Interviewer: The target is a Campylobacter helix-turn-helix domain-containing protein: MNENYLETKDFLSEKYKKMTLSKEEFAEVLGVSSGTIDNLRRKGKIQSIEVSRYVLFSIEEIAKVVSGVKSLMRFNHTNY

The starting antibody Fv, numbered sequentially along each chain, is: VH: EVQLVQSGAEVKKPGESLKISCKGSGYTFTSYSIGWVRQMPGKGLEWMGLIAPASSYTEYSPSFQGQVTISADKSITTAYLQWSSLKASDTAMYYCARLSTLLDPEGLSWGQGTLVTVSS VL: DIVMTQTPLSSPVTLGQPASISCRSSQSLVLSNGATGLSWLQQRPGQPPRLLIYEVSNRASGVPDRFSGSGAGTDFTLKISRVEAEDVGVYYCMQDRQHPITFGGGTKVEIK

Designer: All structures and binding changes here are a model's predictions, not measurements.

Interviewer: Using H: and L: for the antibody's heavy and light chains, and no prefix for the target, how does H:Ser100Tyr/H:Leu102Phe fare?

Designer: H:Ser100 makes a backbone hydrogen bond to Ser52, and H:Leu102 rests against Arg53. The calculation disfavors this candidate relative to the template, our best design so far. No reliable pose emerges; the two rings may crowd the loop.

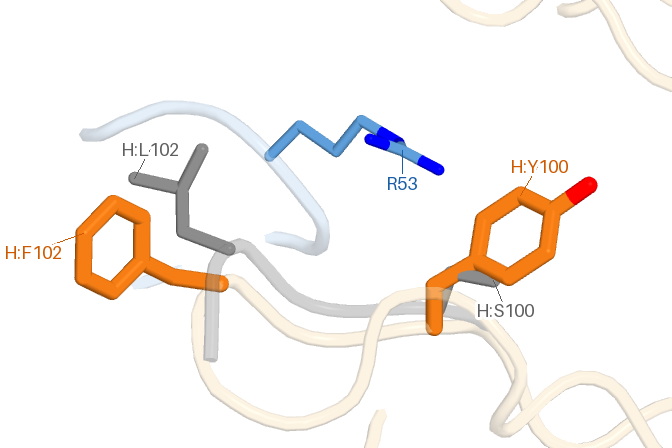
H:Ser100Tyr/H:Leu102Phe is overlaid on the template pose near Arg53, with old side chains gray, new ones orange and target residues blue. Only one of the repeated predictions is pictured each time, with dashes for its possible hydrogen bonds; the text goes by what most predictions agree on, which may be fewer bonds.

Interviewer: What about L:Leu31Gly/L:Glu55Asp?

Designer: Both original residues meet Arg53, leucine through packing and glutamate through a salt bridge. The prediction is essentially unchanged, so the template stays. Glycine loses the contact and L:Asp96 stops packing against Arg53, but the new aspartate keeps the bridge, suggesting that either acid can reach.

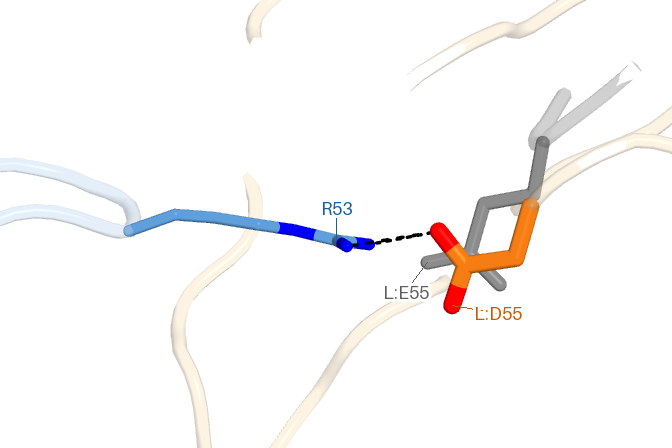
L:Glu55Asp is shown beside Arg53.

Interviewer: And H:Leu99Phe/H:Leu102Val?

Designer: These leucines lie against Ser52 and Arg53, respectively. Replacing them is disfavored. Without a dependable pose, contacts cannot explain why.

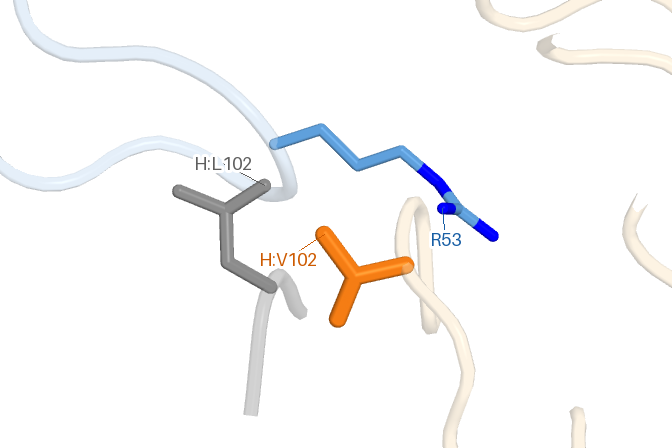
H:Leu102Val is overlaid on the template pose near Arg53.

Interviewer: What happens with H:Thr101Tyr/L:Leu31Asn?

Designer: H:Thr101 grazes Ser52 and Arg53, while L:Leu31 leans on Arg53. This pair is disfavored, and its placement is uncertain. Added bulk or lost nonpolar packing could be responsible.

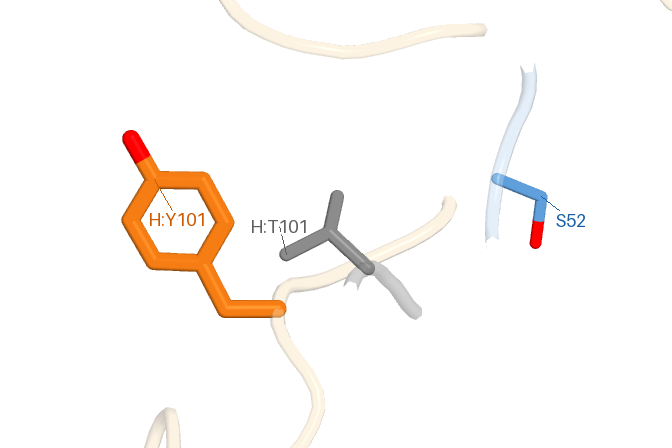
H:Thr101Tyr is superimposed on the template pose beside Ser52.

Interviewer: How about H:Leu102Glu/L:His99Phe?

Designer: H:Leu102 contacts Arg53; L:His99 packs against Tyr54 and hydrogen-bonds to it. The candidate is neither favored nor disfavored, and is not kept. Glutamate forms salt bridges with Lys23 and Arg41 and a backbone bond with Ser52, while phenylalanine covers Val51, Ser52 and Tyr54. Repulsion from nearby Asp38 and lost hydrogen bonds to Tyr54 may offset those gains.

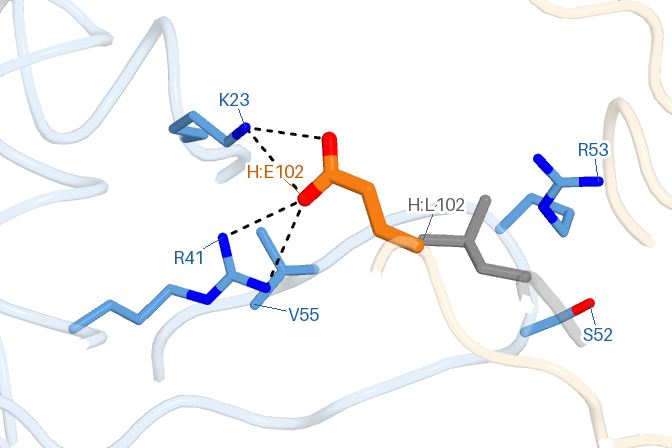
H:Leu102Glu appears with Lys23, Arg41, Ser52 and Arg53.

Interviewer: And L:Asp96Ser/L:His99Phe?

Designer: L:Asp96 forms a salt bridge with Arg53, and the histidine engages Tyr54. The calculation disfavors the pair and finds no convincing pose. Since the phenylalanine was tolerated before, suspicion falls on losing the acid, though that change is not isolated.

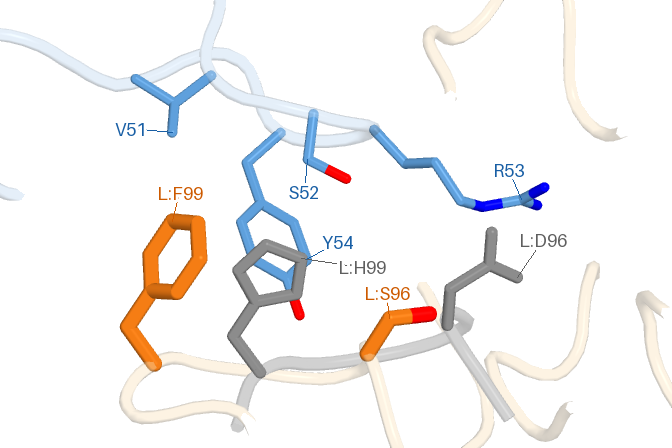
L:Asp96Ser/L:His99Phe appears with Val51, Ser52, Arg53 and Tyr54.

Interviewer: What does H:Leu102Asn/L:His99Arg do?

Designer: Again, the leucine meets Arg53 and the histidine Tyr54. This candidate is favored and becomes the template. Asparagine preserves the Arg53 packing and hydrogen-bonds to its backbone. Arginine bonds to Thr20's side chain and backbone while lying against Tyr54 and Leu56. The added bonds plausibly outweigh its proximity to positively charged Lys18.

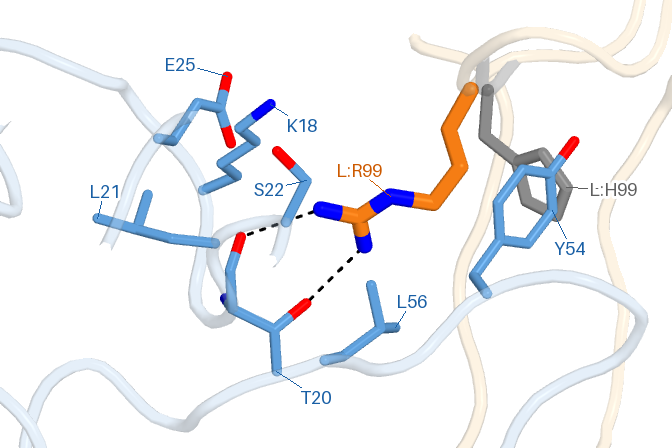
L:His99Arg appears near Lys18, Thr20, Tyr54 and Leu56, with the old binder overlaid on the new pose.

Interviewer: What about H:Asn102Leu/L:Ile101His?

Designer: H:Asn102 bonds to the Arg53 backbone, and L:Ile101 brushes Tyr54. The result is disfavored. Leucine retains only the packing, and histidine merely skims Ser52 and Tyr54, so the missing hydrogen bond is a likely cost.

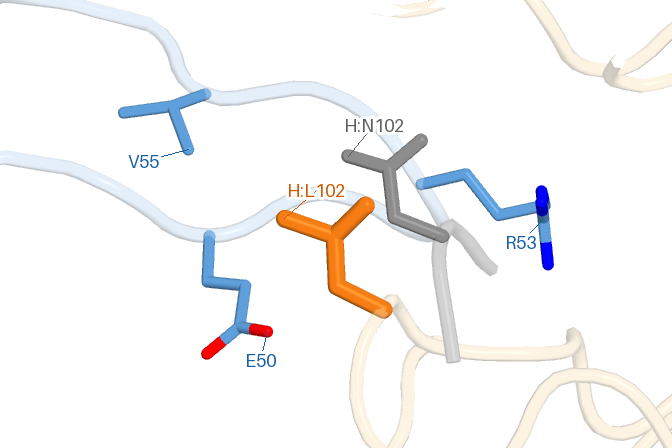
H:Asn102Leu is shown with Glu50, Arg53 and Val55.

Interviewer: And H:Thr101His/L:Arg97Asn?

Designer: The threonine lightly touches Ser52 and Arg53; the arginine forms a salt bridge with Glu24. The calculation strongly disfavors this pair. No trustworthy pose results, but asparagine cannot replace the charge, and histidine may fit poorly.

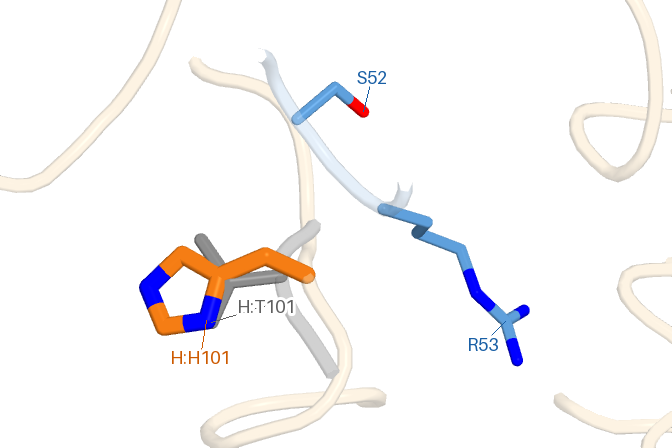
H:Thr101His is overlaid on the template pose near Ser52 and Arg53.

Interviewer: How does H:Ser33Leu/H:Thr101Gln fare?

Designer: H:Ser33 hydrogen-bonds to the Ser52 backbone, while H:Thr101 has those same faint contacts. This is heavily disfavored, with no settled pose. Leucine lacks serine's hydroxyl, and glutamine, like tyrosine and histidine, may be too large to replace the threonine.

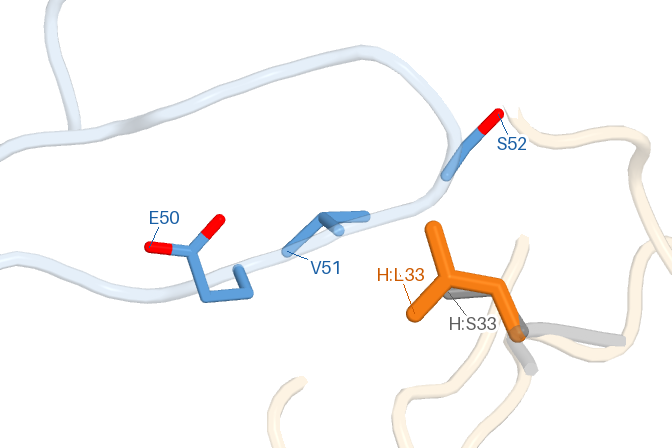
H:Ser33Leu is superimposed on the template pose beside Glu50, Val51 and Ser52.

Interviewer: What happens with H:Leu50Pro/L:Gln98Asp?

Designer: H:Leu50 sits against Val51, and L:Gln98 grazes Tyr54. The calculation favors the pair, making it the template. Both replacements keep those contacts, while H:Ser33 gains a bond to the Glu50 backbone and H:Ser100 loses its bond to Ser52. A subtle reseating may explain the benefit.

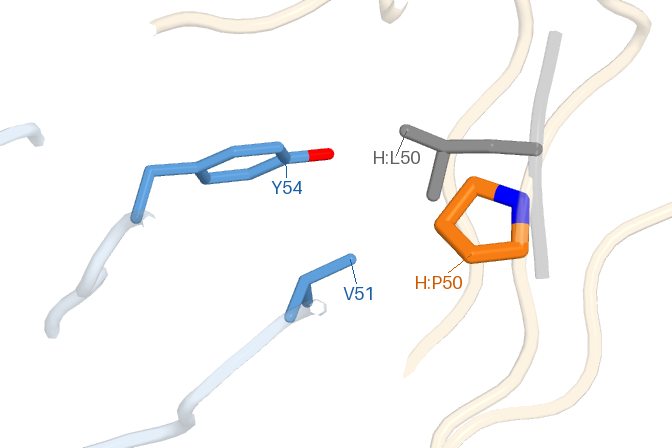
H:Leu50Pro appears beside Val51 and Tyr54.

Interviewer: And L:Asn33Tyr/L:Glu55Tyr?

Designer: L:Asn33 scarcely reaches Arg53, whereas L:Glu55 packs against it and pairs with its charge. This candidate is strongly disfavored and cannot be placed reliably. Unlike the earlier aspartate, tyrosine removes the negative charge, a plausible cost alongside the added bulk.

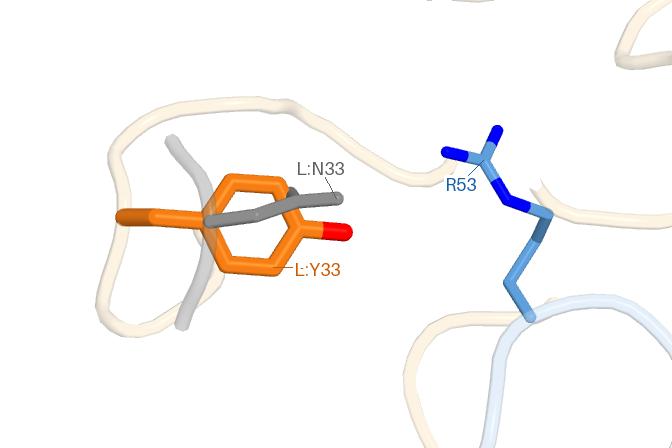
L:Asn33Tyr is overlaid on the template pose near Arg53.

Interviewer: What about H:Ser33Arg/L:Arg99Tyr?

Designer: The serine bonds to the Glu50 backbone; the arginine engages Thr20, Tyr54 and Leu56. The calculation sharply disfavors replacing them. The pose is uncertain, but both hydrogen-bonding sites may be disrupted.

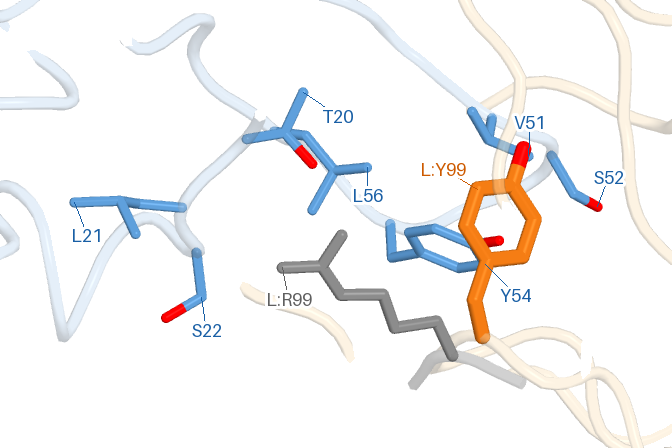
L:Arg99Tyr is superimposed on the template pose near Thr20, Tyr54 and Leu56.

Interviewer: How about L:Ser32Leu/L:Arg97Leu?

Designer: L:Ser32 hydrogen-bonds to Lys23, and in this template L:Arg97 only brushes Tyr54. The pair is strongly disfavored. The leucines just graze Glu24 and Tyr54, respectively, and the Lys23 bond disappears. Nonpolar side chains probably suit this charged patch poorly.

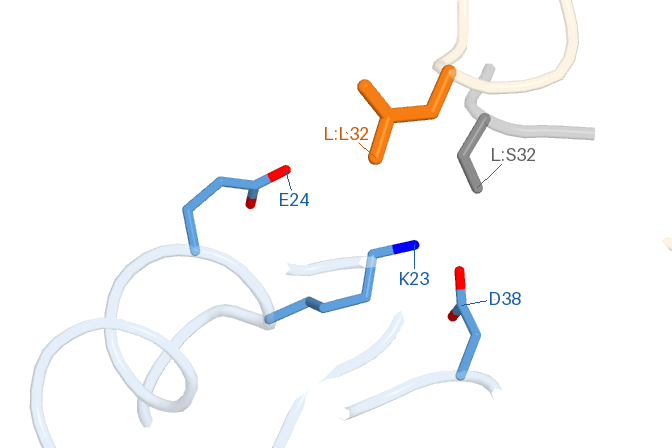
L:Ser32Leu appears with Lys23, Glu24 and Asp38.

Interviewer: And H:Ser100Pro/H:Leu103Arg?

Designer: H:Ser100 now only skims Ser52 and Arg53, and H:Leu103 has no consistent target contact. These substitutions are favored and join the template. Proline grazes Ser52 and arginine makes no lasting contact, so contacts do not explain the gain. Proline might stiffen the loop in a useful shape.

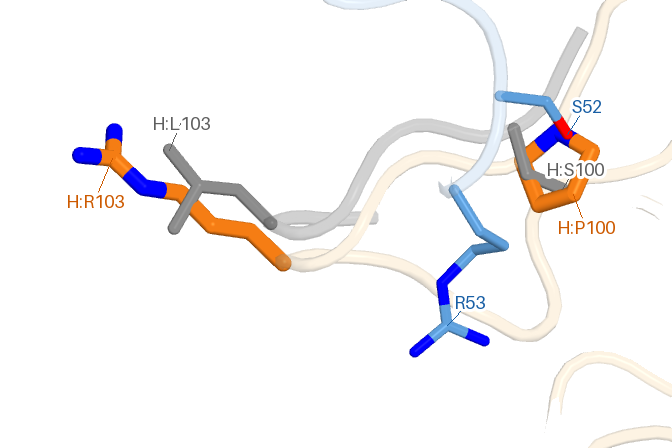
H:Ser100Pro/H:Leu103Arg is shown with Ser52 and Arg53.

Interviewer: What does L:Asp96Glu/L:Arg99Trp do?

Designer: L:Asp96 bonds to Ser52 and nestles against it and Arg53; L:Arg99 spans Thr20, Tyr54 and Leu56. The calculation disfavors this by a wide margin. Glutamate touches Arg53 and makes a backbone bond to Tyr54, while tryptophan covers Val51 and Tyr54. That apparently cannot repay losing the Thr20 bonds, along with those from H:Glu59 to Tyr54 and L:Ser32 to Lys23.

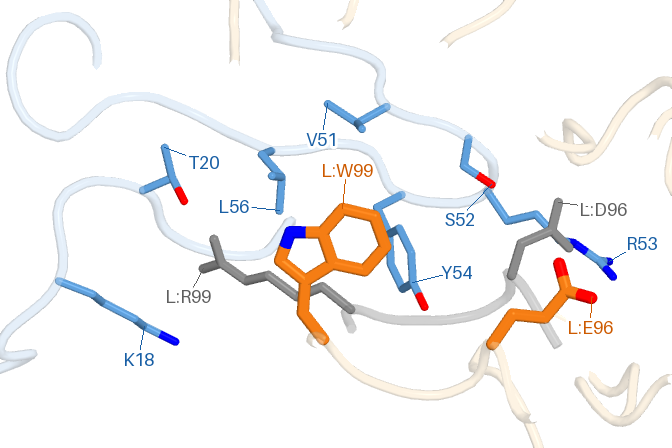
L:Asp96Glu/L:Arg99Trp appears with Thr20, Val51, Ser52, Arg53 and Tyr54.

Interviewer: And H:Asn102Leu/L:Arg99Leu?

Designer: The asparagine hydrogen-bonds to Arg53, and the arginine to Thr20. This candidate is heavily disfavored. The leucines pack against Arg53 and Tyr54, but those bonds vanish, as do the H:Glu59 and L:Ser32 bonds. New polar contacts to Ser52 and Arg53 elsewhere seem insufficient to compensate.

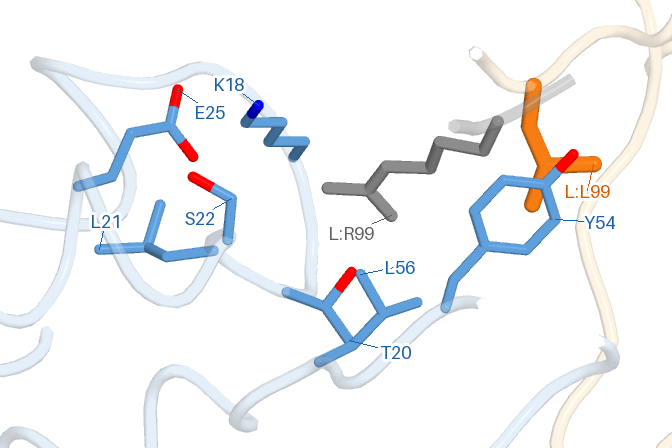
L:Arg99Leu is shown with Thr20, Tyr54 and Leu56.

Interviewer: Which design comes out best overall?

Designer: It carries H:Leu50Pro/H:Ser100Pro/H:Leu102Asn/H:Leu103Arg/L:Gln98Asp/L:His99Arg. The calculation strongly favors it over the start, with moderate confidence in its interface. Its sequence is: VH: EVQLVQSGAEVKKPGESLKISCKGSGYTFTSYSIGWVRQMPGKGLEWMGPIAPASSYTEYSPSFQGQVTISADKSITTAYLQWSSLKASDTAMYYCARLPTNRDPEGLSWGQGTLVTVSS VL: DIVMTQTPLSSPVTLGQPASISCRSSQSLVLSNGATGLSWLQQRPGQPPRLLIYEVSNRASGVPDRFSGSGAGTDFTLKISRVEAEDVGVYYCMQDRDRPITFGGGTKVEIK

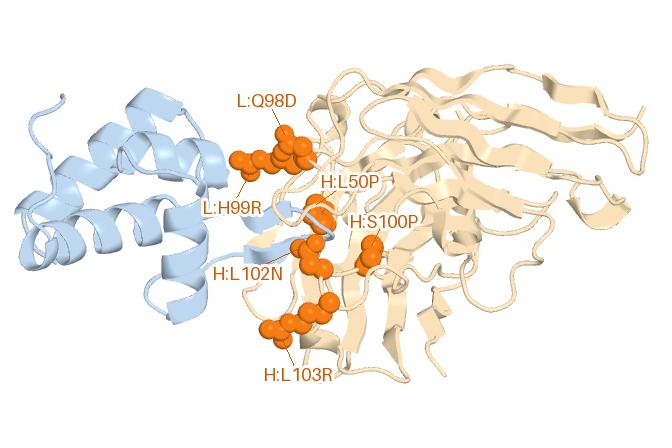
The final complex shows the target in pale blue, the binder in pale orange and the changed side chains as orange spheres.

Interviewer: What does this target want from a binder?

Designer: The predictions favor packing combined with hydrogen bonds along Ile49 to Leu56 and at Thr20. Around Arg53, that means a hydrogen-bonding amide at H:Asn102 and an acid at L:Glu55, with the short acid L:Asp96 and nonpolar H:Leu99 meeting Ser52. Long, polar L:Arg99 and aromatic H:Tyr57 both bond to Thr20 while covering Leu56. H:Pro50 packs against Val51, H:Glu59 bonds to Tyr54, and L:Ser32 and L:Arg97 supply polar partners for Lys23 and Glu24.

The predictions discourage trading these polar contacts for hydrophobic bulk, removing the acids near Arg53, or enlarging H:Ser33 or H:Thr101. Because every candidate changes two residues, each single-position preference remains an inference.